The target is ribonuclease P protein component 1 from Candidatus Woesearchaeota.

Target sequence: MARQKTYPHELIGKKVKVVTSSNNANLGITGTLVDETKNTFVIETDKGLKTILKNNITIVLCETGTQIAGRDISKRPEDRVKG

Starting nanobody, numbered sequentially along the chain: QVQLVESGGGLVQAGGSLRLSCAVSGRTSGINAVGWFRQAPGKEREFVATIVPAADLPLYADSVKGRFTISRDTAKNMVFLQMNSLKIEDTALYYCAVGVAIGVDLKKGDEAYDYWGQGTQVTVSS

Predicted starting complex, target first:
């Protein structure tokens, strides 16, 4: 069944958990997404800010369980609203 | 190619407990969510709880937080719903559901879940 993705265009402020990564040091990172560039997420954790490349990870939005591959959202938030 | 069989329903007094089980069989690779929904007569089906295997992350409807616990036994492909402090309002047909899609809100049954069981009846009496 073809199903449209429904995750929000703006991710800043969402609690996220990294569930896959090409860099094992990133697995399990949990925190609030505080910034997003074209190629990176910045996640505020209890141990400080973590900057992670989007193309190398999958995250889960903790409130909704929504799984998002970072490579699917490589544009900045304002740029991907156009589609 | 996923089959779901619920069990554990029954009649219980308010304040009591029940444990529901969902046996998941068939092609189980690629499952992104296993959850529970319920439907009372004359009402729409509503979200109860789900677990995101990749994150080991449980989610609950506000109405059941603190009373219900979802868990899983990965080796046996089983998902459980422990229901404590049951209320008359919890009376419903409870469905197990499995979703394989990404990018979807797992609290939304119609959009997030691809396979559904037949349901098991939970009846809470006063």
């Amino acid at each position: 069944m073809a199903r449209q993705k429904t995750y929000p265009h703006e991710l800043i402020g969402k609690k996220v958990k990294v569930v896959t990564s090409s860099n094992n040091a990133n697995l399990g990172i949990t925190g609030t997404l505080v910034d997003e560039t074209k190629n990176t997420f910045v996640i505020e954790t209890d141990k400080g800010l973590k900057t992670i490349l989007k193309n190398n990870i999958t995250i889960v939005l903790c409130e909704t369980g929504t799984q998002i591959a970072g490579r699917d959202i490589s544009k900045r938030p304002e740029d991907r609203v156009k589609g | 190619q996923v089959q779901l069989v619920e069990s554990g329903g029954g009649l219980v007094q308010a304040g009591g407990s029940l444990r529901l089980s969902c046996a998941v069989s068939g092609r189980t690779s690629g499952i992104n969510a296993v959850g529970w929904f319920r439907q009372a007569p004359g009402k729409e089906r509503e979200f109860v709880a789900t677990i995101v295997p990749a994150a080991d992350l449980p989610l609950y409807a506000d109405s059941v937080k603190g009373r219900f616990t979802i868990s899983r036994d990965t080796a046996k492909n089983m998902v459980f719903l422990q229901m404590n402090s049951l209320k008359i309002e919890d009376t419903a047909l409870y469905y197990c559901a499995v979703g394989v899609a990404i990018g979807v809100d797992l609290k939304k049954g119609d959009e997030a879940y691809d396979y559904w069981g037949q349901g098991t009846q939970v009846t809470v009496s006063s």

All structures here are computed rather than measured, so read every effect on binding as a prediction.

## I102→M, D105→F and D110→R

Do the CDR3 replacements I102→M, D105→F and D110→R disrupt the binder's association with the target? Yes, predicted association is severely disrupted.

In the parent sequence, meaning the best design so far, binder I102 rests against target Q67 and binder D105 against target T64, while D110 has no lasting contact. The variant cannot be placed reliably on the target, so there are no new contacts to compare. Removing two acidic side chains and adding a basic one changes the loop's charge considerably, but no single replacement can be blamed. None is kept.

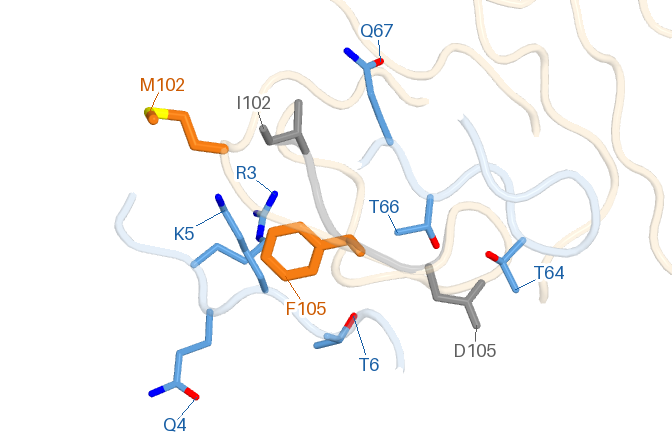
I102→M and D105→F are laid onto the parent's pose near target T64, T66 and Q67, with old side chains in gray, new ones in orange and target residues in blue. Each close-up shows one of several predicted models, with close polar atoms joined by dashes; the text follows the consensus of the predictions, so the two can differ.

## L59→R

Does the L59→R variant, altered in CDR2, lose or gain affinity relative to the parent sequence? It loses a great deal of predicted affinity.

The binder's leucine lies against target E63 and T64. Arginine might seem a natural partner for that glutamate, yet the variant has no dependable bound arrangement. A plausible reading is that this spot suits a compact nonpolar side chain, which can cover the carbon-rich parts of polar residues. L59 stays.

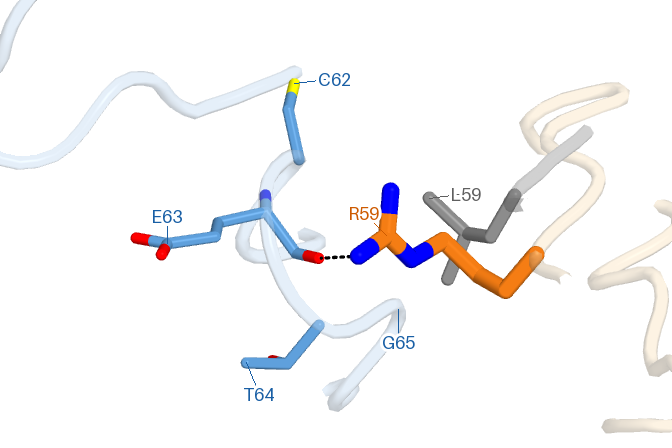
L59→R is shown beside target C62, E63, T64 and G65.

## D114→Y

Is binding to the target enhanced by D114→Y in CDR3? No, predicted binding is essentially unaltered.

Neither the aspartate nor the tyrosine holds a steady contact with the target. An aromatic ring offers plenty of surface to bury, but here it apparently finds nothing to settle against. The parent sequence keeps D114.

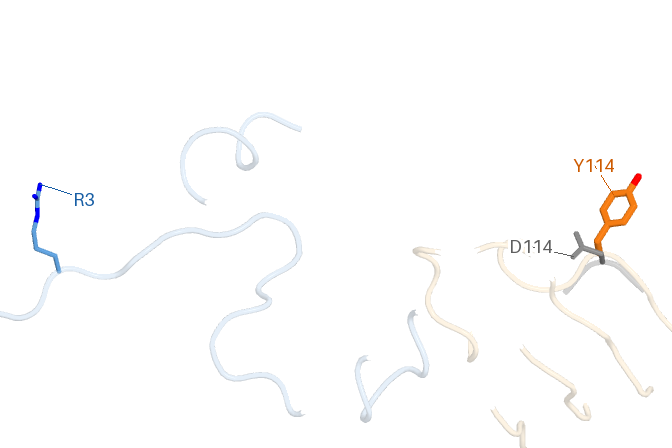
D114→Y is shown with target R3.

## N32→R, A54→I and G103→T

After N32→R in CDR1, A54→I in CDR2 and G103→T in CDR3, does binding go down? No, it is predicted to stay level.

Binder N32 only grazes target Q67, whereas R32 leans on it and hydrogen bonds to it through its own backbone. Binder I54 sits on target V19, as the alanine does. At binder position 103, threonine preserves the backbone pairing with target Q67 and trades glycine's hydrogen bond to target T6 for packing against target K5 and a bond to its backbone.

Elsewhere, binder V52 loses contact with target V60. Gains and losses may cancel, though their separate effects are unknown. The parent sequence is unchanged.

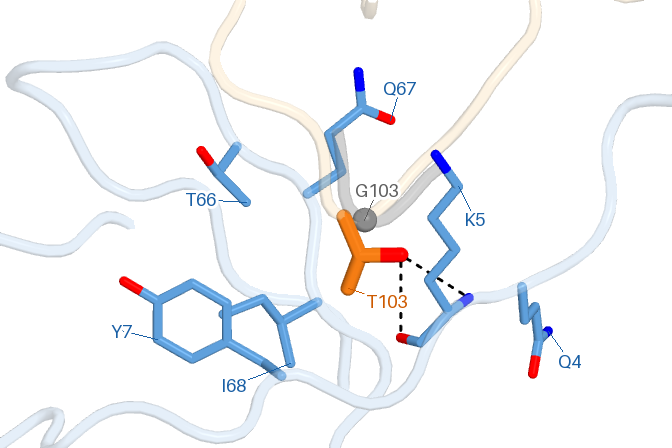
G103→T is shown among target Q4, K5, Y7 and Q67.

## E111→L

Does E111→L in CDR3 disrupt association with the target? No, modelled association is about the same.

The binder's glutamate has no regular partner on the target, and the leucine merely brushes target R3 and T6. Binder V52 also picks up a contact with target G65. Such glancing additions probably bury too little surface to matter, and E111 is retained.

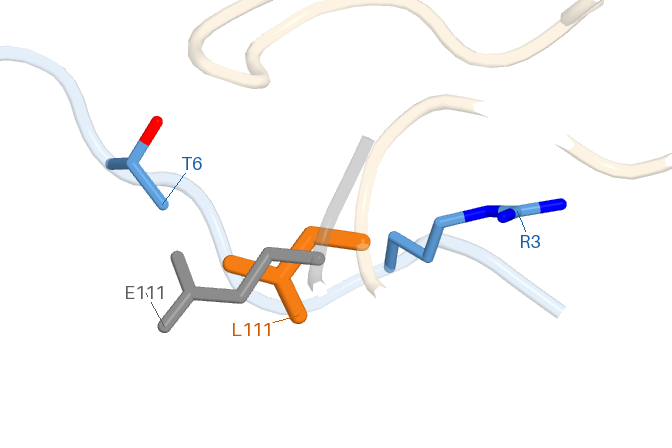
E111→L is shown near target R3 and T6.

## G103→S

Does the G103→S variant lose or gain affinity compared with the parent sequence? It loses predicted affinity.

Like glycine, serine at this CDR3 position pairs its backbone with that of target Q67. It adds a side-chain hydrogen bond to the same backbone and rests against target Y7. However, the bond to target T6 disappears, as does the contact between binder V52 and target V60.

The variant containing T103 has both of those losses and holds level, so the contacts do not fully explain this decline. Glycine stays.

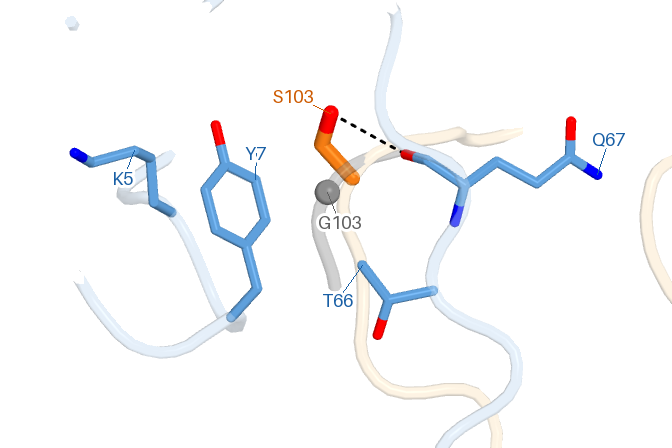
G103→S is shown with target K5, Y7, T66 and Q67.

## G103→N

Is binding enhanced by G103→N at the same CDR3 position? No, computed binding hardly changes.

Asparagine keeps the backbone pairing with target Q67. Glycine's hydrogen bond to target T6 gives way to one from the new side chain to the backbone of target K5, which looks like an even exchange. The position evidently has room for more than glycine, but the replacement is not adopted here.

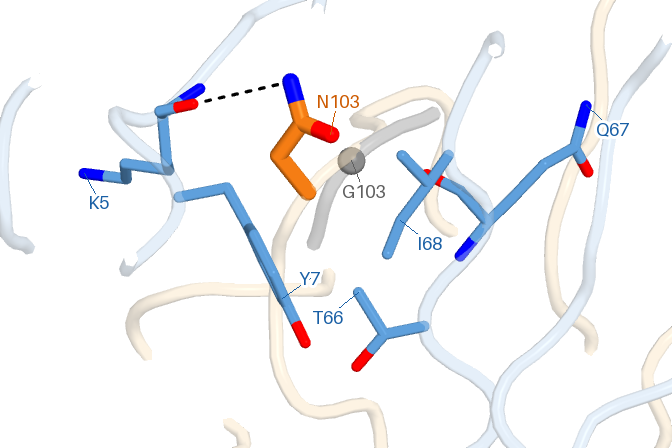
G103→N is shown with target K5, Y7, Q67 and I68.

## L59→Q

With L59→Q in CDR2, does binding to the target drop? Yes, predicted binding drops sharply.

With glutamine in place of the leucine that covers target E63 and T64, no convincing complex emerges. Glutamine is neutral, so positive charge alone cannot account for the trouble at this position. Both glutamine and arginine are longer and more polar than leucine, suggesting that its shape or its nonpolar character matters. The parent sequence keeps L59.

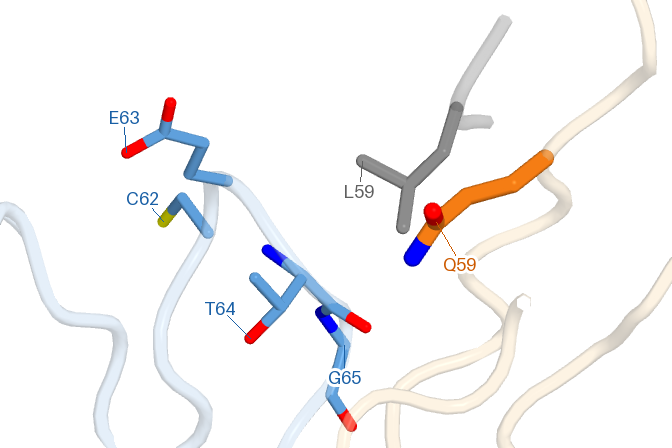
L59→Q is shown beside target C62, E63, T64 and G65.

## I102→N

Does I102→N in CDR3 disrupt the binder's association with the target? No, association is predicted to be largely unaffected.

Isoleucine lies against target Q67. Asparagine maintains that contact, also touches target A2, and forms a hydrogen bond between its backbone and that of target R3. The extra contacts may only repay the cost of taking a polar side chain partly out of water. I102 remains in the parent sequence.

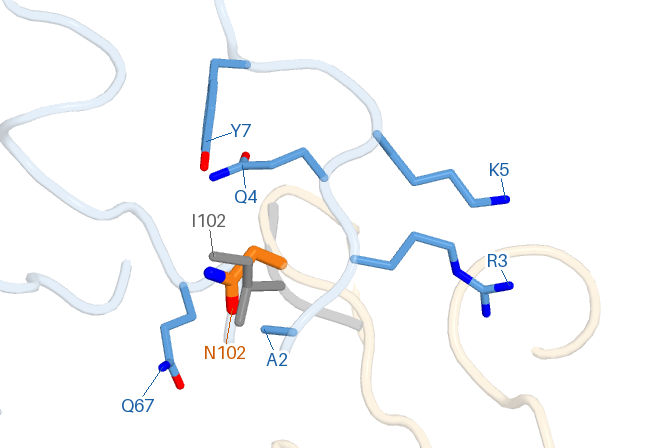
I102→N is shown with target A2, R3 and Q67.

## A101→T, L106→P and A112→G

Does a variant with A101→T, L106→P and A112→G, all in CDR3, lose or gain affinity? It loses affinity in the prediction.

Binder L106 shares a backbone hydrogen bond with target T64 and sits against target G65. Proline touches both residues, but it has no amide hydrogen to donate, and the bond is gone. Its neighbors let go too: binder V104 loses its backbone bond to target T66, and binder D105 its contact with target T64.

Binder T101 skims target R3 much as alanine does, and G112 now skims it as well. New contacts from binder N32 to target Q67 and from binder V52 to target G65 do not make up the difference. Proline is the likeliest cause, although it is not tested alone. All three replacements are dropped.

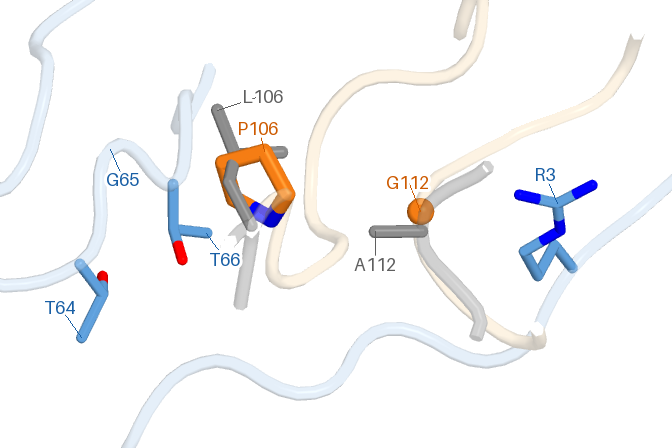
L106→P and A112→G are shown with target R3, T64, G65 and T66.

## L57→S, G103→A and D114→S

Is binding enhanced by L57→S in CDR2 together with G103→A and D114→S in CDR3? No, predicted binding is greatly diminished.

In the parent sequence, binder L57 covers target C62, binder G103 hydrogen bonds to target T6 and Q67, and D114 has no steady partner. The variant finds no trustworthy position on the target. A small, polar serine would be a poor substitute for leucine against a hydrophobic cysteine, but the other replacements may contribute. None carries forward.

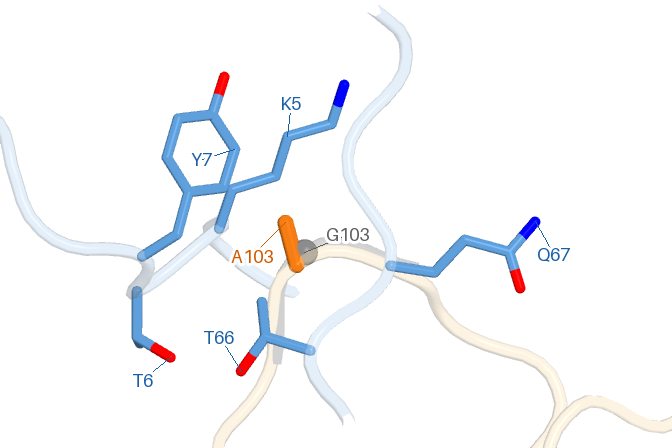
G103→A is laid onto the parent's pose near target K5, T6, Y7 and Q67.

## I102→M, G103→Y and L106→F

After the CDR3 replacements I102→M, G103→Y and L106→F, does binding go down? No, predicted binding goes up instead.

Where isoleucine meets only target Q67, the flexible methionine extends along target Q67, I68 and A69. Binder Y103 keeps the backbone pairing with target Q67 and bonds backbone to backbone with target T6. It also nestles against target K5, I68 and D72, while its hydroxyl hydrogen bonds to D72 and the backbone of A69.

Binder F106 preserves leucine's backbone bond with target T64 and its contact with target G65, which binder V52 now touches too. Broader coverage of this target strand, with the backbone bonds intact, may explain the gain, but no one replacement can take the credit. This variant becomes the parent sequence.

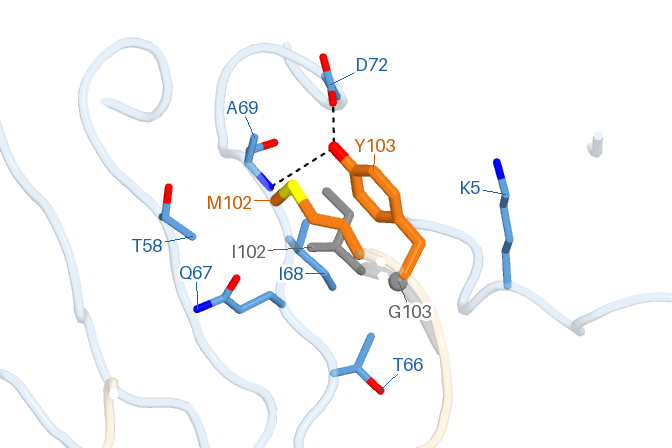
G103→Y and I102→M are shown with target K5, Q67, I68, A69 and D72.

## L59→R in the new parent sequence

Does L59→R in CDR2 disrupt association now that CDR3 has changed? Yes, modelled association is again badly disrupted.

This time there are contacts to inspect. Leucine lies on target E63 and T64, whereas arginine lies on target C62 and E63 and hydrogen bonds to the C62 backbone. Binder K107 gains a salt bridge with target E63, and binder N32 a contact with target Q67.

Against that, position 59 no longer covers target T64, and target R3 loses both its packing with binder V104 and its hydrogen bond with the backbone of binder E111. The new polar contacts seem unable to replace leucine's fit. L59 stays.

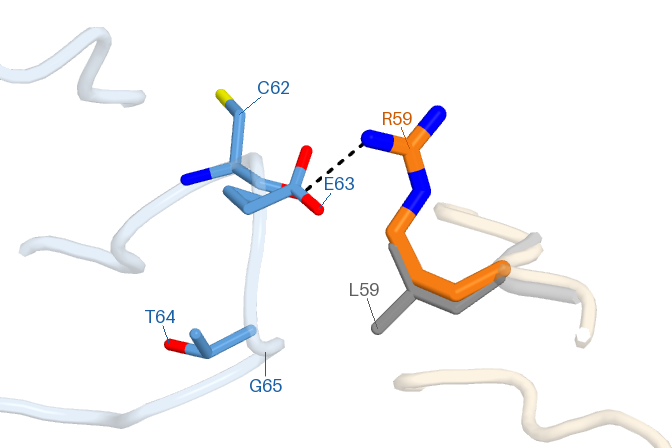
L59→R is shown next to target C62, E63, T64 and G65.

## Y103→N

Does the Y103→N variant lose or gain affinity relative to the parent sequence? It gains predicted affinity.

This CDR3 position gives up tyrosine's contacts with target K5, I68, A69 and D72, along with the backbone bond to target T6. Asparagine retains the backbone pairing with target Q67, tucks against target T6 and Y7, and hydrogen bonds to the backbone of target Q4.

A small amide may suit the target's N-terminal loop, though the contacts alone do not show why it beats tyrosine. Asparagine makes little difference in the starting design, so its value appears to depend on M102, F106 or both. N103 joins them in the parent sequence.

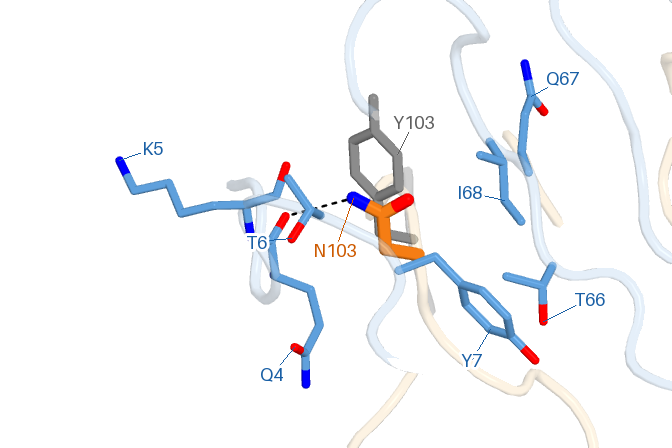
Y103→N is shown among target Q4, K5, T6, Y7 and Q67.

## D105→H

Is binding to the target enhanced by D105→H in CDR3? No, it is predicted to be much weaker.

Binder D105 rests on target T64, between two binder residues whose backbones hydrogen bond to the target. With histidine there, the binder has no well-defined placement. The bulkier ring or the loss of negative charge may unsettle this stretch, but the one modest contact does not explain so large an effect. D105 is kept.

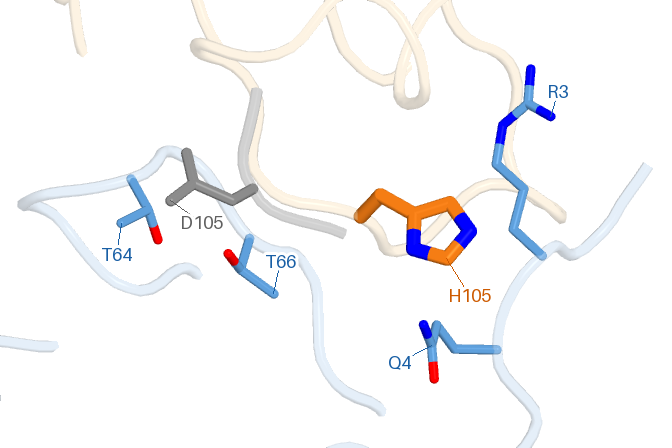
D105→H is laid onto the parent's pose near target R3, Q4, T64 and T66.

## L57→F, V100→P and A101→M

With L57→F in CDR2 and V100→P and A101→M in CDR3, does binding fall? Yes, computed binding falls steeply.

In the parent sequence, binder L57 sits on target C62. Binder V100 lightly touches target M1, and binder A101 lightly touches target M1 and R3. The variant yields no reliable complex. Phenylalanine could crowd the cysteine, or proline could redirect CDR3, but the three effects cannot be separated. The parent sequence stands.

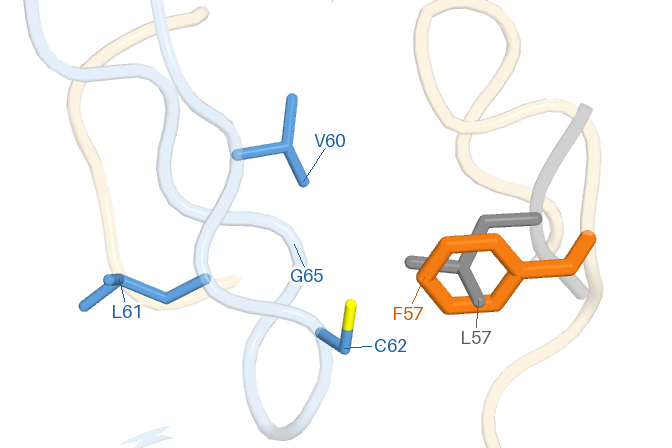
L57→F is shown with target V60, L61, C62 and G65.

## What this target wants from a binder

The best design carries I102→M, G103→N and L106→F, and its predicted binding is far better than that of the starting nanobody.

Final sequence: QVQLVESGGGLVQAGGSLRLSCAVSGRTSGINAVGWFRQAPGKEREFVATIVPAADLPLYADSVKGRFTISRDTAKNMVFLQMNSLKIEDTALYYCAVGVAMNVDFKKGDEAYDYWGQGTQVTVSS

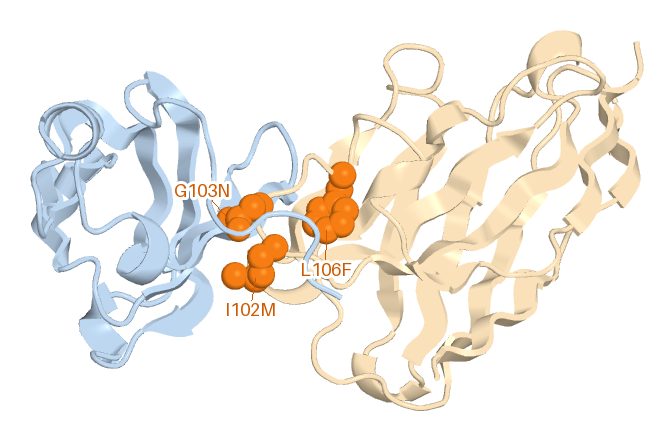
The whole final complex is shown with the target in pale blue, the binder in pale orange and the side chains from I102→M, G103→N and L106→F as orange spheres.

The predictions favor a CDR3 whose backbone fastens along the target, with binder positions 103, 104 and 106 hydrogen bonding to target Q67, T66 and T64, respectively. The preferred side chains come as a set: a flexible nonpolar methionine at 102 across target Q67 to A69, a small amide at 103 toward the target's N-terminal loop, and a hydrophobic phenylalanine at 106 over target G65. In the final model, target R3 is also held by binder V104, the backbones of binder E111 and Y113, and a salt bridge from binder D114.

In CDR2, the predictions favor keeping the nonpolar patch of V52, A54, A55, L57 and L59, which covers target V19, V60 and C62 to G65, while the A55 backbone bonds to target K17. Single replacements argue most clearly for keeping leucine at binder position 59 and, in CDR3, aspartate at 105.

The binder changes to avoid are long polar side chains at 59, histidine at 105 and, at least in the starting design, serine at 103. Proline at 106 and replacements of L57 also look risky, though they appear only alongside other changes. Extra contacts alone often bring no predicted gain, and the favored designs add theirs while preserving both the CDR2 patch and the CDR3 backbone bonds.